# Reading a nanobody interface on an Asp23/Gls24 protein

The target is an Asp23/Gls24 family envelope stress response protein from Mycoplasmatota. The site is mostly helical, with a short adjoining loop, and mixes charged and hydrophobic side chains.

Target sequence: MNWINVSYNSNQTYIVQESALLNAIELVISSAKNVIKSSVPKLEIDPDHSNLNILIEIKLKNITKEHDPYSIVKDLTFDIEESVRALIDKKPKNVQVILLDIY

Starting nanobody (VHH, 125 residues): DVQLVESGGGLVQPGGSLRLSCAASGFDKYIRYMGWFRQAPGKEREFIGAISLLIGRIYYADSEQGRFTISRDNSKNTLYLQMNSLRPEDTAVYYCAKGYSSYDGFRRAERYDYWGQGTLVTVSS

Modelled complex:
Amino acid sequence: MNWINVSYNSNQTYIVQESALLNAIELVISSAKNVIKSSVPKLEIDPDHSNLNILIEIKLKNITKEHDPYSIVKDLTFDIEESVRALIDKKPKNVQVILLDIY
Amino acid sequence: DVQLVESGGGLVQPGGSLRLSCAASGFDKYIRYMGWFRQAPGKEREFIGAISLLIGRIYYADSEQGRFTISRDNSKNTLYLQMNSLRPEDTAVYYCAKGYSSYDGFRRAERYDYWGQGTLVTVSS
Repeated sequence: MNWINVSYNSNQTYIVQESALLNAIELVISSAKNVIKSSVPKLEIDPDHSNLNILIEIKLKNITKEHDPYSIVKDLTFDIEESVRALIDKKPKNVQVILLDIY
Repeated sequence: DVQLVESGGGLVQPGGSLRLSCAASGFDKYIRYMGWFRQAPGKEREFIGAISLLIGRIYYADSEQGRFTISRDNSKNTLYLQMNSLRPEDTAVYYCAKGYSSYDGFRRAERYDYWGQGTLVTVSS
């Protein structure tokens, strides 16, 4: 099981398990209006356990002329970054969103 | 239906403190942000700060000078605005709002979908 090491305060550390990061990211995706998760998010944790890259695959549903798919993806990316930052006290290195379909 | 009710406004002396409350009711799982705005006479609504309802992170206006603090009571679905060291220029109607938008849109009033009635704060001698 993979993990991230997090230092906080001058003499405190904690570990964030990969499963906690996955759960946080999946919560963001499942809570996003008009978004369907198409696969389990892929997390690439650095060998030194300091940070990660994130890849998600999604579809957009119930999109009308009033919707801006670009804004939906930007909102999702921001929320994922902030959710991860809440856990590891830094932004993930990269969040890639693959948009598979709009229907 | 989502509803917001502000309370706690009133008349306060310069240098004083006041705590505003925003009681939220109704449920919409896609709402992301709850924020505080204010509007002085003749001016546009000014962003004060917001909290992400999913993540719990608090964001303040870039112009914030540390006098105002946002907090949330998760058990009561209530957002607070603690205002300290109040000045006459803080006189305004203070509004609570909820919206779906995130990426920098939580700072703009037009990106919020639900608004309370407002509560008047007057800072005067």

Every structure and outcome here is a computational prediction, untested by experiment. Residues are numbered sequentially along each chain, not by an antibody scheme. Each mutant makes one swap in a binding loop (CDR) of the running best, which is initially the starting design.

## CDR3 and CDR2 along the target's helix

Q: Binder S101, in CDR3, only grazes target D75. Is S101I expected to be affinity-enhancing or affinity-reducing?

A: It is expected to be reducing, so serine stays. The mutant has no reliable pose, so contacts cannot explain the loss, though a bulky hydrophobe may sit poorly beside an aspartate.

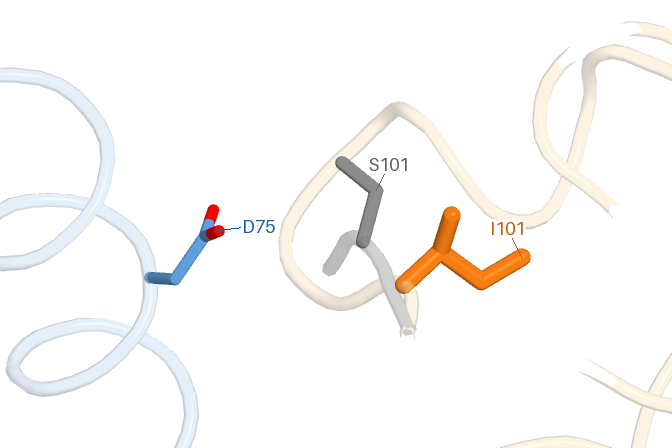
S101I near target D75, with the old side chain gray, the new one orange and target residues blue. Each close-up shows one of several predicted models, with close polar atoms joined by dashes; the text counts only contacts that most of the models share.

Q: Binder R57, in CDR2, forms a salt bridge with target E82 and lies against the like-charged target R85. How would R57D change the binder's engagement with the target?

A: It is predicted to weaken engagement and is dropped. The binder's placement becomes uncertain; plausibly, reversing the charge turns attraction to E82 into repulsion.

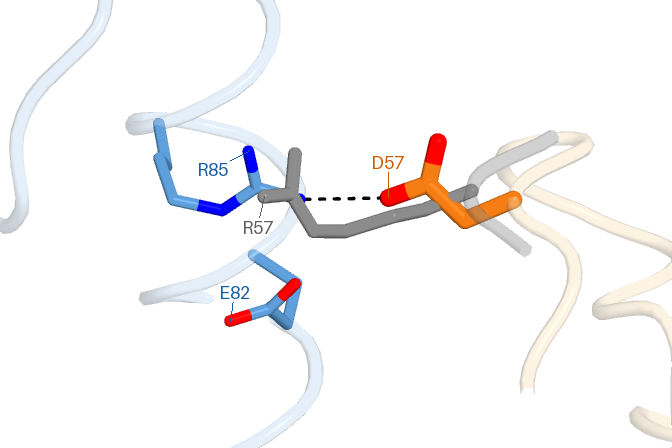
R57D with target E82 and R85.

Q: Binder I55, in CDR2, rests against target D79, E82 and S83. Is the I55H mutant an improvement over the running best for binding the target?

A: Yes, it is a predicted improvement, and I55H is carried forward. Histidine keeps the contacts with E82 and S83 but leaves D79. Its polar ring probably suits this acidic surface better than a hydrocarbon does.

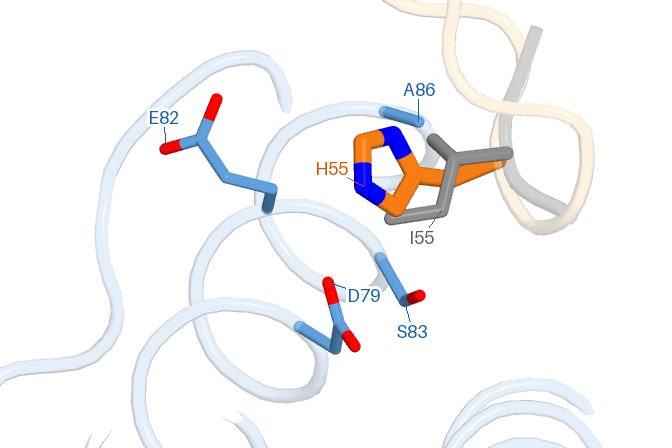
I55H among target D79, E82, S83 and A86.

Q: In the running best, binder S102 of CDR3 touches target D75 and hydrogen-bonds to target D79. What effect would you predict for S102N on complex formation?

A: Complex formation is predicted to be disfavoured, so serine remains. Asparagine merely brushes D75 and makes no bond to D79, suggesting that a small hydroxyl fits here better than a longer amide.

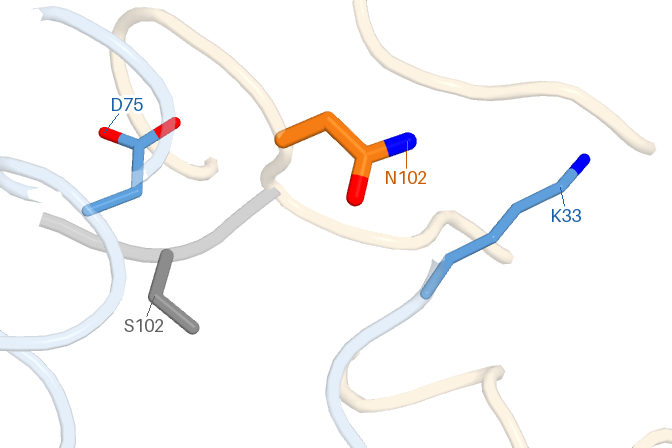
S102N with target K33 and D75, the old binder overlaid on the new pose.

Q: Binder L54, in CDR2, nestles against target L27 and V28. Is binding to the target worse or better with L54N?

A: Predicted binding is far worse, and leucine stays. Asparagine hydrogen-bonds to target S83 instead, while binder R57 loses its packing against target E82. The new bond apparently cannot repay the lost hydrophobic contact.

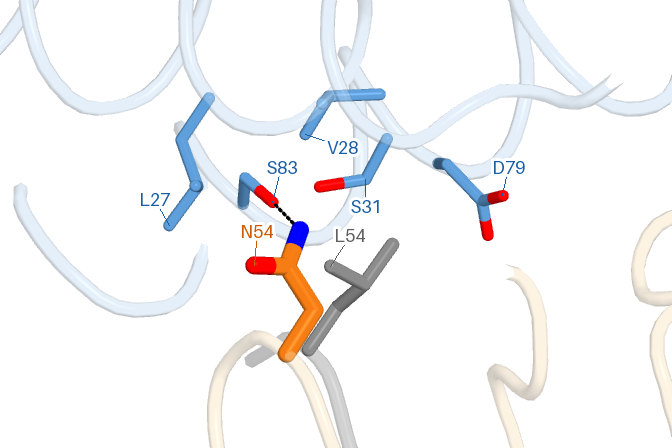
L54N with target L27, V28, S31, D79 and S83.

Q: Binder R57 lies along target E82 and R85, salt-bridged to the former. Is R57P expected to enhance or reduce affinity?

A: It is expected to reduce affinity sharply and is discarded. No dependable pose emerges. Proline offers E82 no hydrogen-bond donor and restricts the backbone, so it may also distort CDR2.

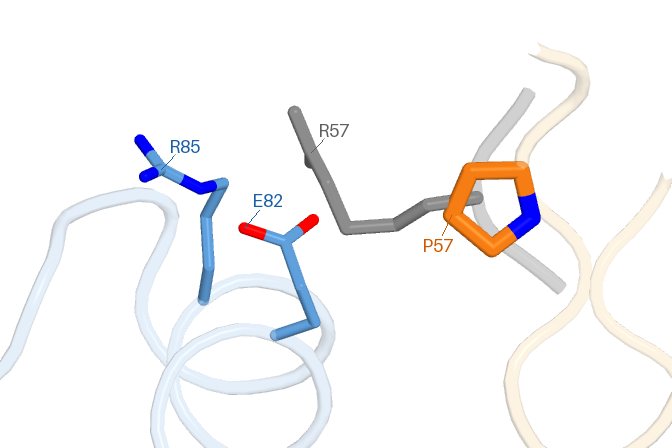
R57P beside target E82 and R85.

## CDR1 and the target's loop

Q: Binder R32, in CDR1, makes only glancing contact with target S31, A32 and D79 in the running best. How would R32D change engagement with the target?

A: Modelled engagement weakens, so the swap is not kept. The new aspartate sits near D79, and their repulsion probably outweighs a hydrogen bond gained between binder S102 and the backbone of target D75.

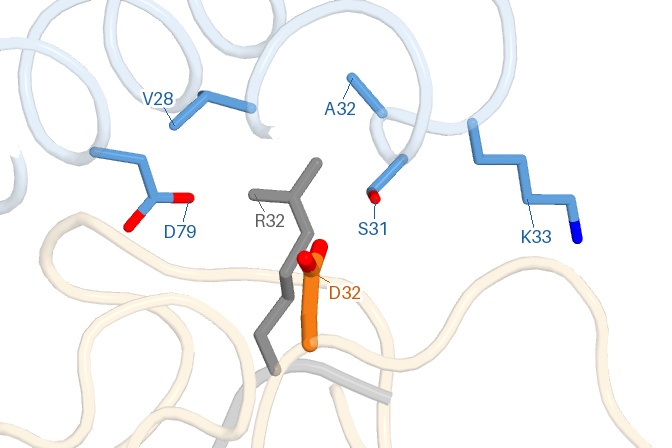
R32D with target V28, S31, A32, K33 and D79.

Q: Binder Y30, in CDR1, spreads across target S31, A32 and K33. Does Y30L improve on the running best for binding the target?

A: No, it is a predicted step backward, and tyrosine stays. Leucine reaches only S31, so the broad ring seems useful for covering the loop beyond it.

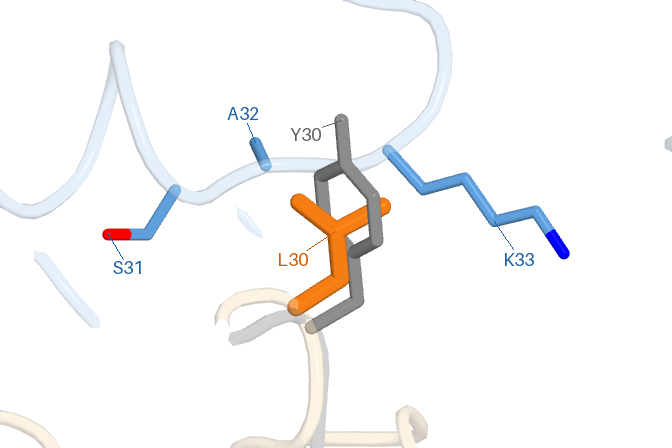
Y30L beside target S31, A32 and K33.

## The helical face from target K74 to S83

Q: Binder Y103, in CDR3, leans on target K74 and F78. What would Y103H do to complex formation?

A: It is predicted to leave complex formation about the same, and the running best keeps tyrosine. Histidine holds on to K74 but not F78, suggesting that a smaller ring can do much the same job.

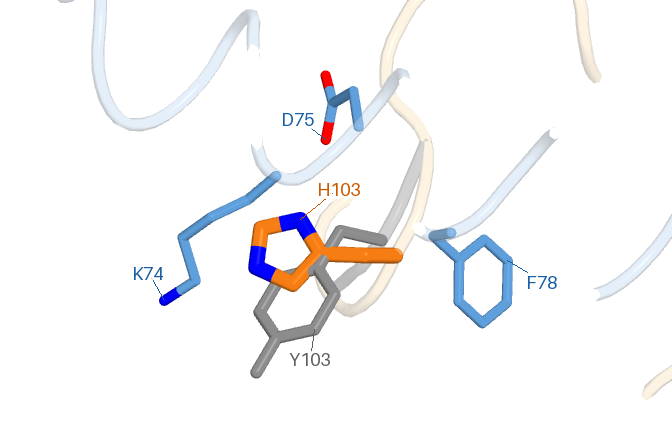
Y103H with target K74, D75 and F78.

Q: Binder H55, in CDR2, sits against target E82 and S83. Is binding worse or better with H55T?

A: Computed binding is worse, so histidine remains. Threonine touches only E82, and binder R57 no longer packs against that glutamate. Polarity alone seems insufficient; the ring's reach probably matters too.

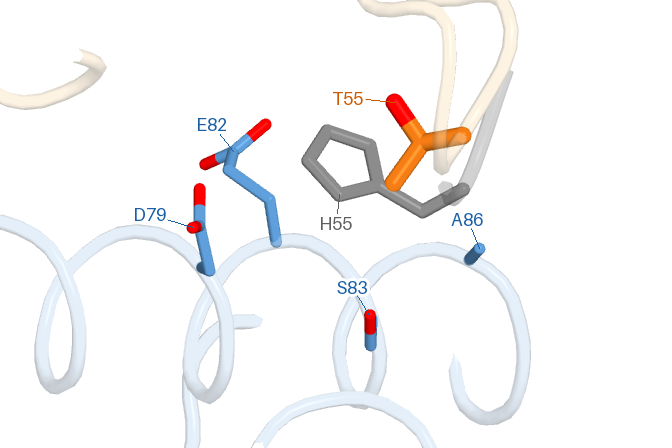
H55T among target D79, E82, S83 and A86.

Q: Binder R32 skims target S31, A32 and D79. Is R32K expected to be affinity-enhancing or affinity-reducing?

A: It is expected to be enhancing, and the running best becomes R32K/I55H. Lysine forms a salt bridge with D79. Since the charge is unchanged, the gain likely comes from placing it better with a more compact group.

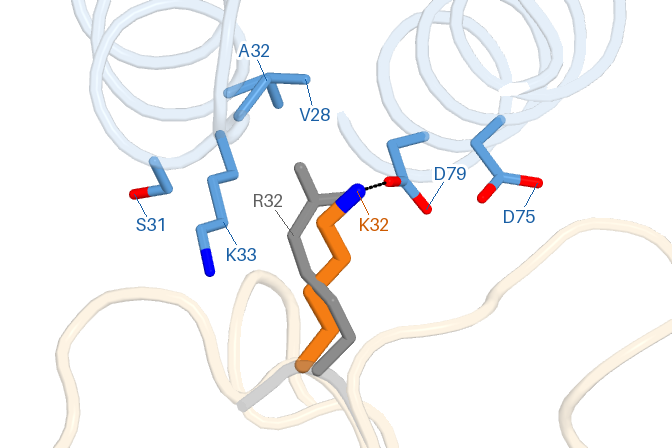
R32K with target V28, S31, A32, K33, D75 and D79.

Q: Binder Y59, in CDR2, contacts target F78 and E82 and hydrogen-bonds to the latter. How would Y59I change the binder's engagement?

A: It weakens predicted engagement and is dropped. Isoleucine scarcely reaches F78 and loses E82. Binder Y33 also loses its hydrogen bond to target D79, although binder S102 gains one to target D75. Tyrosine probably fits because it offers both a ring for F78 and a hydroxyl for E82.

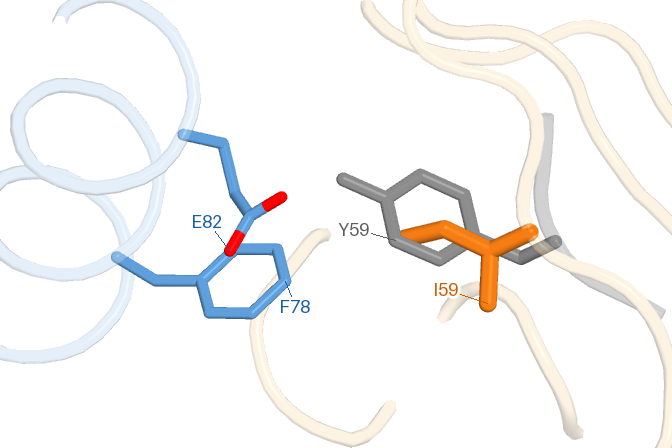
Y59I beside target F78 and E82.

Q: In the current running best, binder L54 rests against target D79. Is the L54T mutant an improvement for binding the target?

A: No, it is predicted to be a step backward, so leucine stays. Threonine makes only faint contact with target L27, V28 and S31, and may be too short to fill leucine's space.

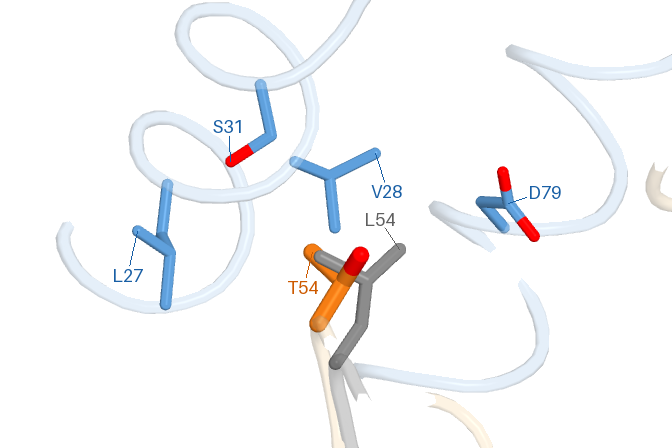
L54T with target L27, V28, S31 and D79.

Q: Binder Y103 still lies against target K74 and F78. What outcome would you predict for Y103T on complex formation?

A: Complex formation is predicted to be disfavoured, and tyrosine is retained. Threonine trades both contacts for a hydrogen bond to target D75. Given that histidine is tolerated, a ring that reaches K74 may matter more than this bond.

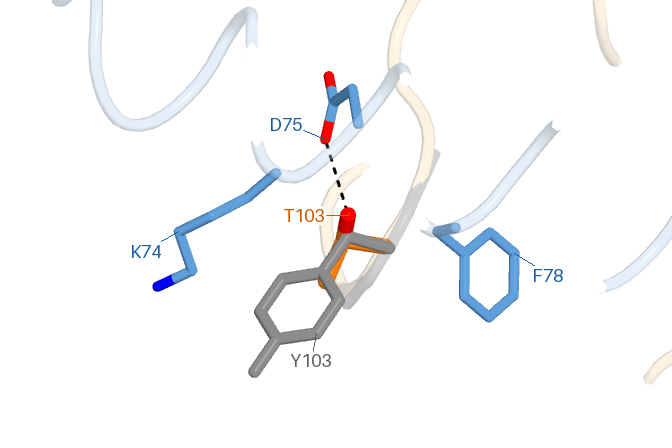
Y103T near target K74, D75 and F78.

## CDR2 beside target D79 to A86

Q: Binder R57 contacts target E82, R85 and A86, with a salt bridge to E82 and its positive charge close to that of R85. Is binding worse or better with R57N?

A: Predicted binding is better, and R57N joins the running best. Asparagine hydrogen-bonds to both the side chain and the backbone of E82. It probably benefits from holding E82 without repelling R85, whereas the similarly sized aspartate would repel E82 itself.

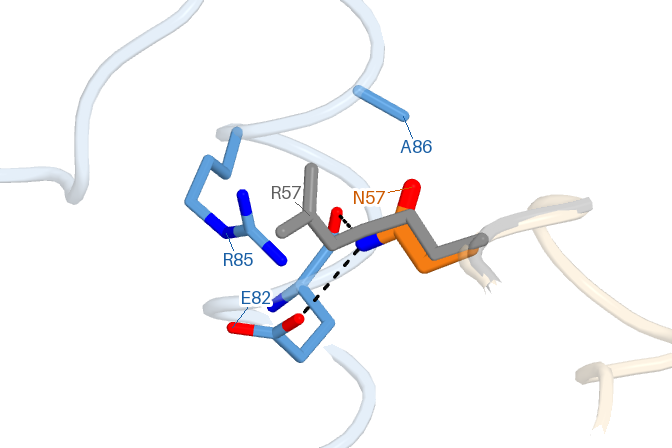
R57N with target E82, R85 and A86.

Q: Binder L54 remains in contact with target D79. Is L54S expected to enhance or reduce affinity?

A: It is expected to reduce affinity greatly and is not kept. Serine finds no lasting contact with the target. Binder S102 gains contact with target F78, but its backbone loses a hydrogen bond to target D75. As with asparagine and threonine, lost hydrophobic bulk is the likely cause.

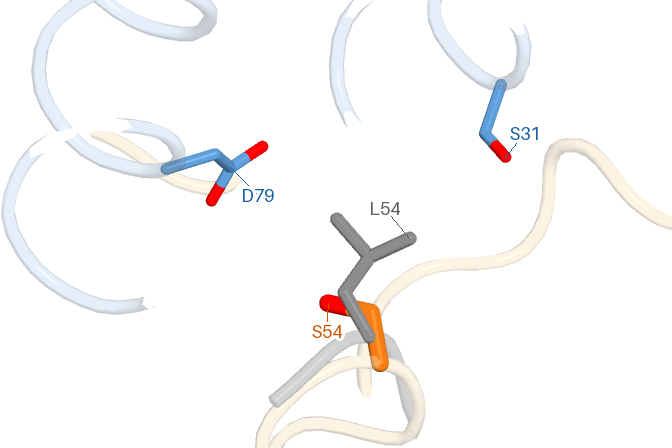
L54S near target S31 and D79.

## The whole interface

The best design overall is R32K/I55H/R57N. It ranks far above the start in predicted binding, and its interface is modelled with confidence.

Final sequence: DVQLVESGGGLVQPGGSLRLSCAASGFDKYIKYMGWFRQAPGKEREFIGAISLLHGNIYYADSEQGRFTISRDNSKNTLYLQMNSLRPEDTAVYYCAKGYSSYDGFRRAERYDYWGQGTLVTVSS

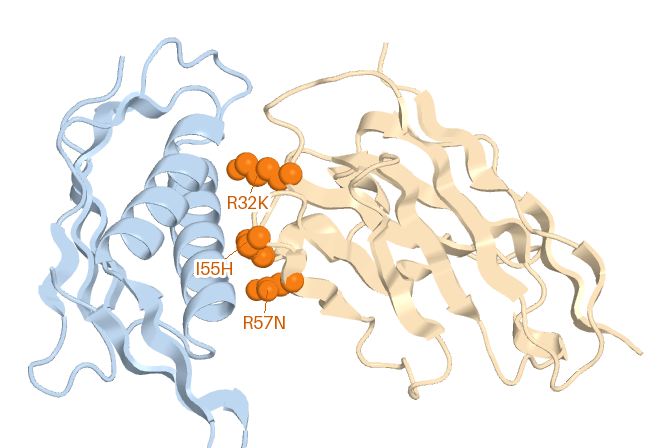
The final complex, with the target pale blue, the binder pale orange and the side chains from R32K/I55H/R57N as orange spheres.

The predictions favour a binder that meets the target's acidic helix with well-placed polar groups. Target D79 pairs with binder K32 and hydrogen-bonds to binder Y33 and S102, the small serine also engaging target D75. Target E82 is best served by a neutral amide at binder position 57 and a polar ring at 55.

Around these, the predictions favour rings and hydrophobic bulk. Binder Y30 covers target S31 to K33, binder Y59, Y103 and F106 gather around target F78, and leucine leads every alternative tried at binder position 54. Histidine is tolerated at 103, while Y33 and F106 are untested by swaps.

On the binder, the predictions argue against aspartate at 32 or 57, proline at 57, small polar residues at 54, and the bulkier swaps tried at 101 and 102. They also favour keeping a ring at 30, 55, 59 and 103: where a swap gives up a position's packing, a new hydrogen bond alone is no promise of a gain.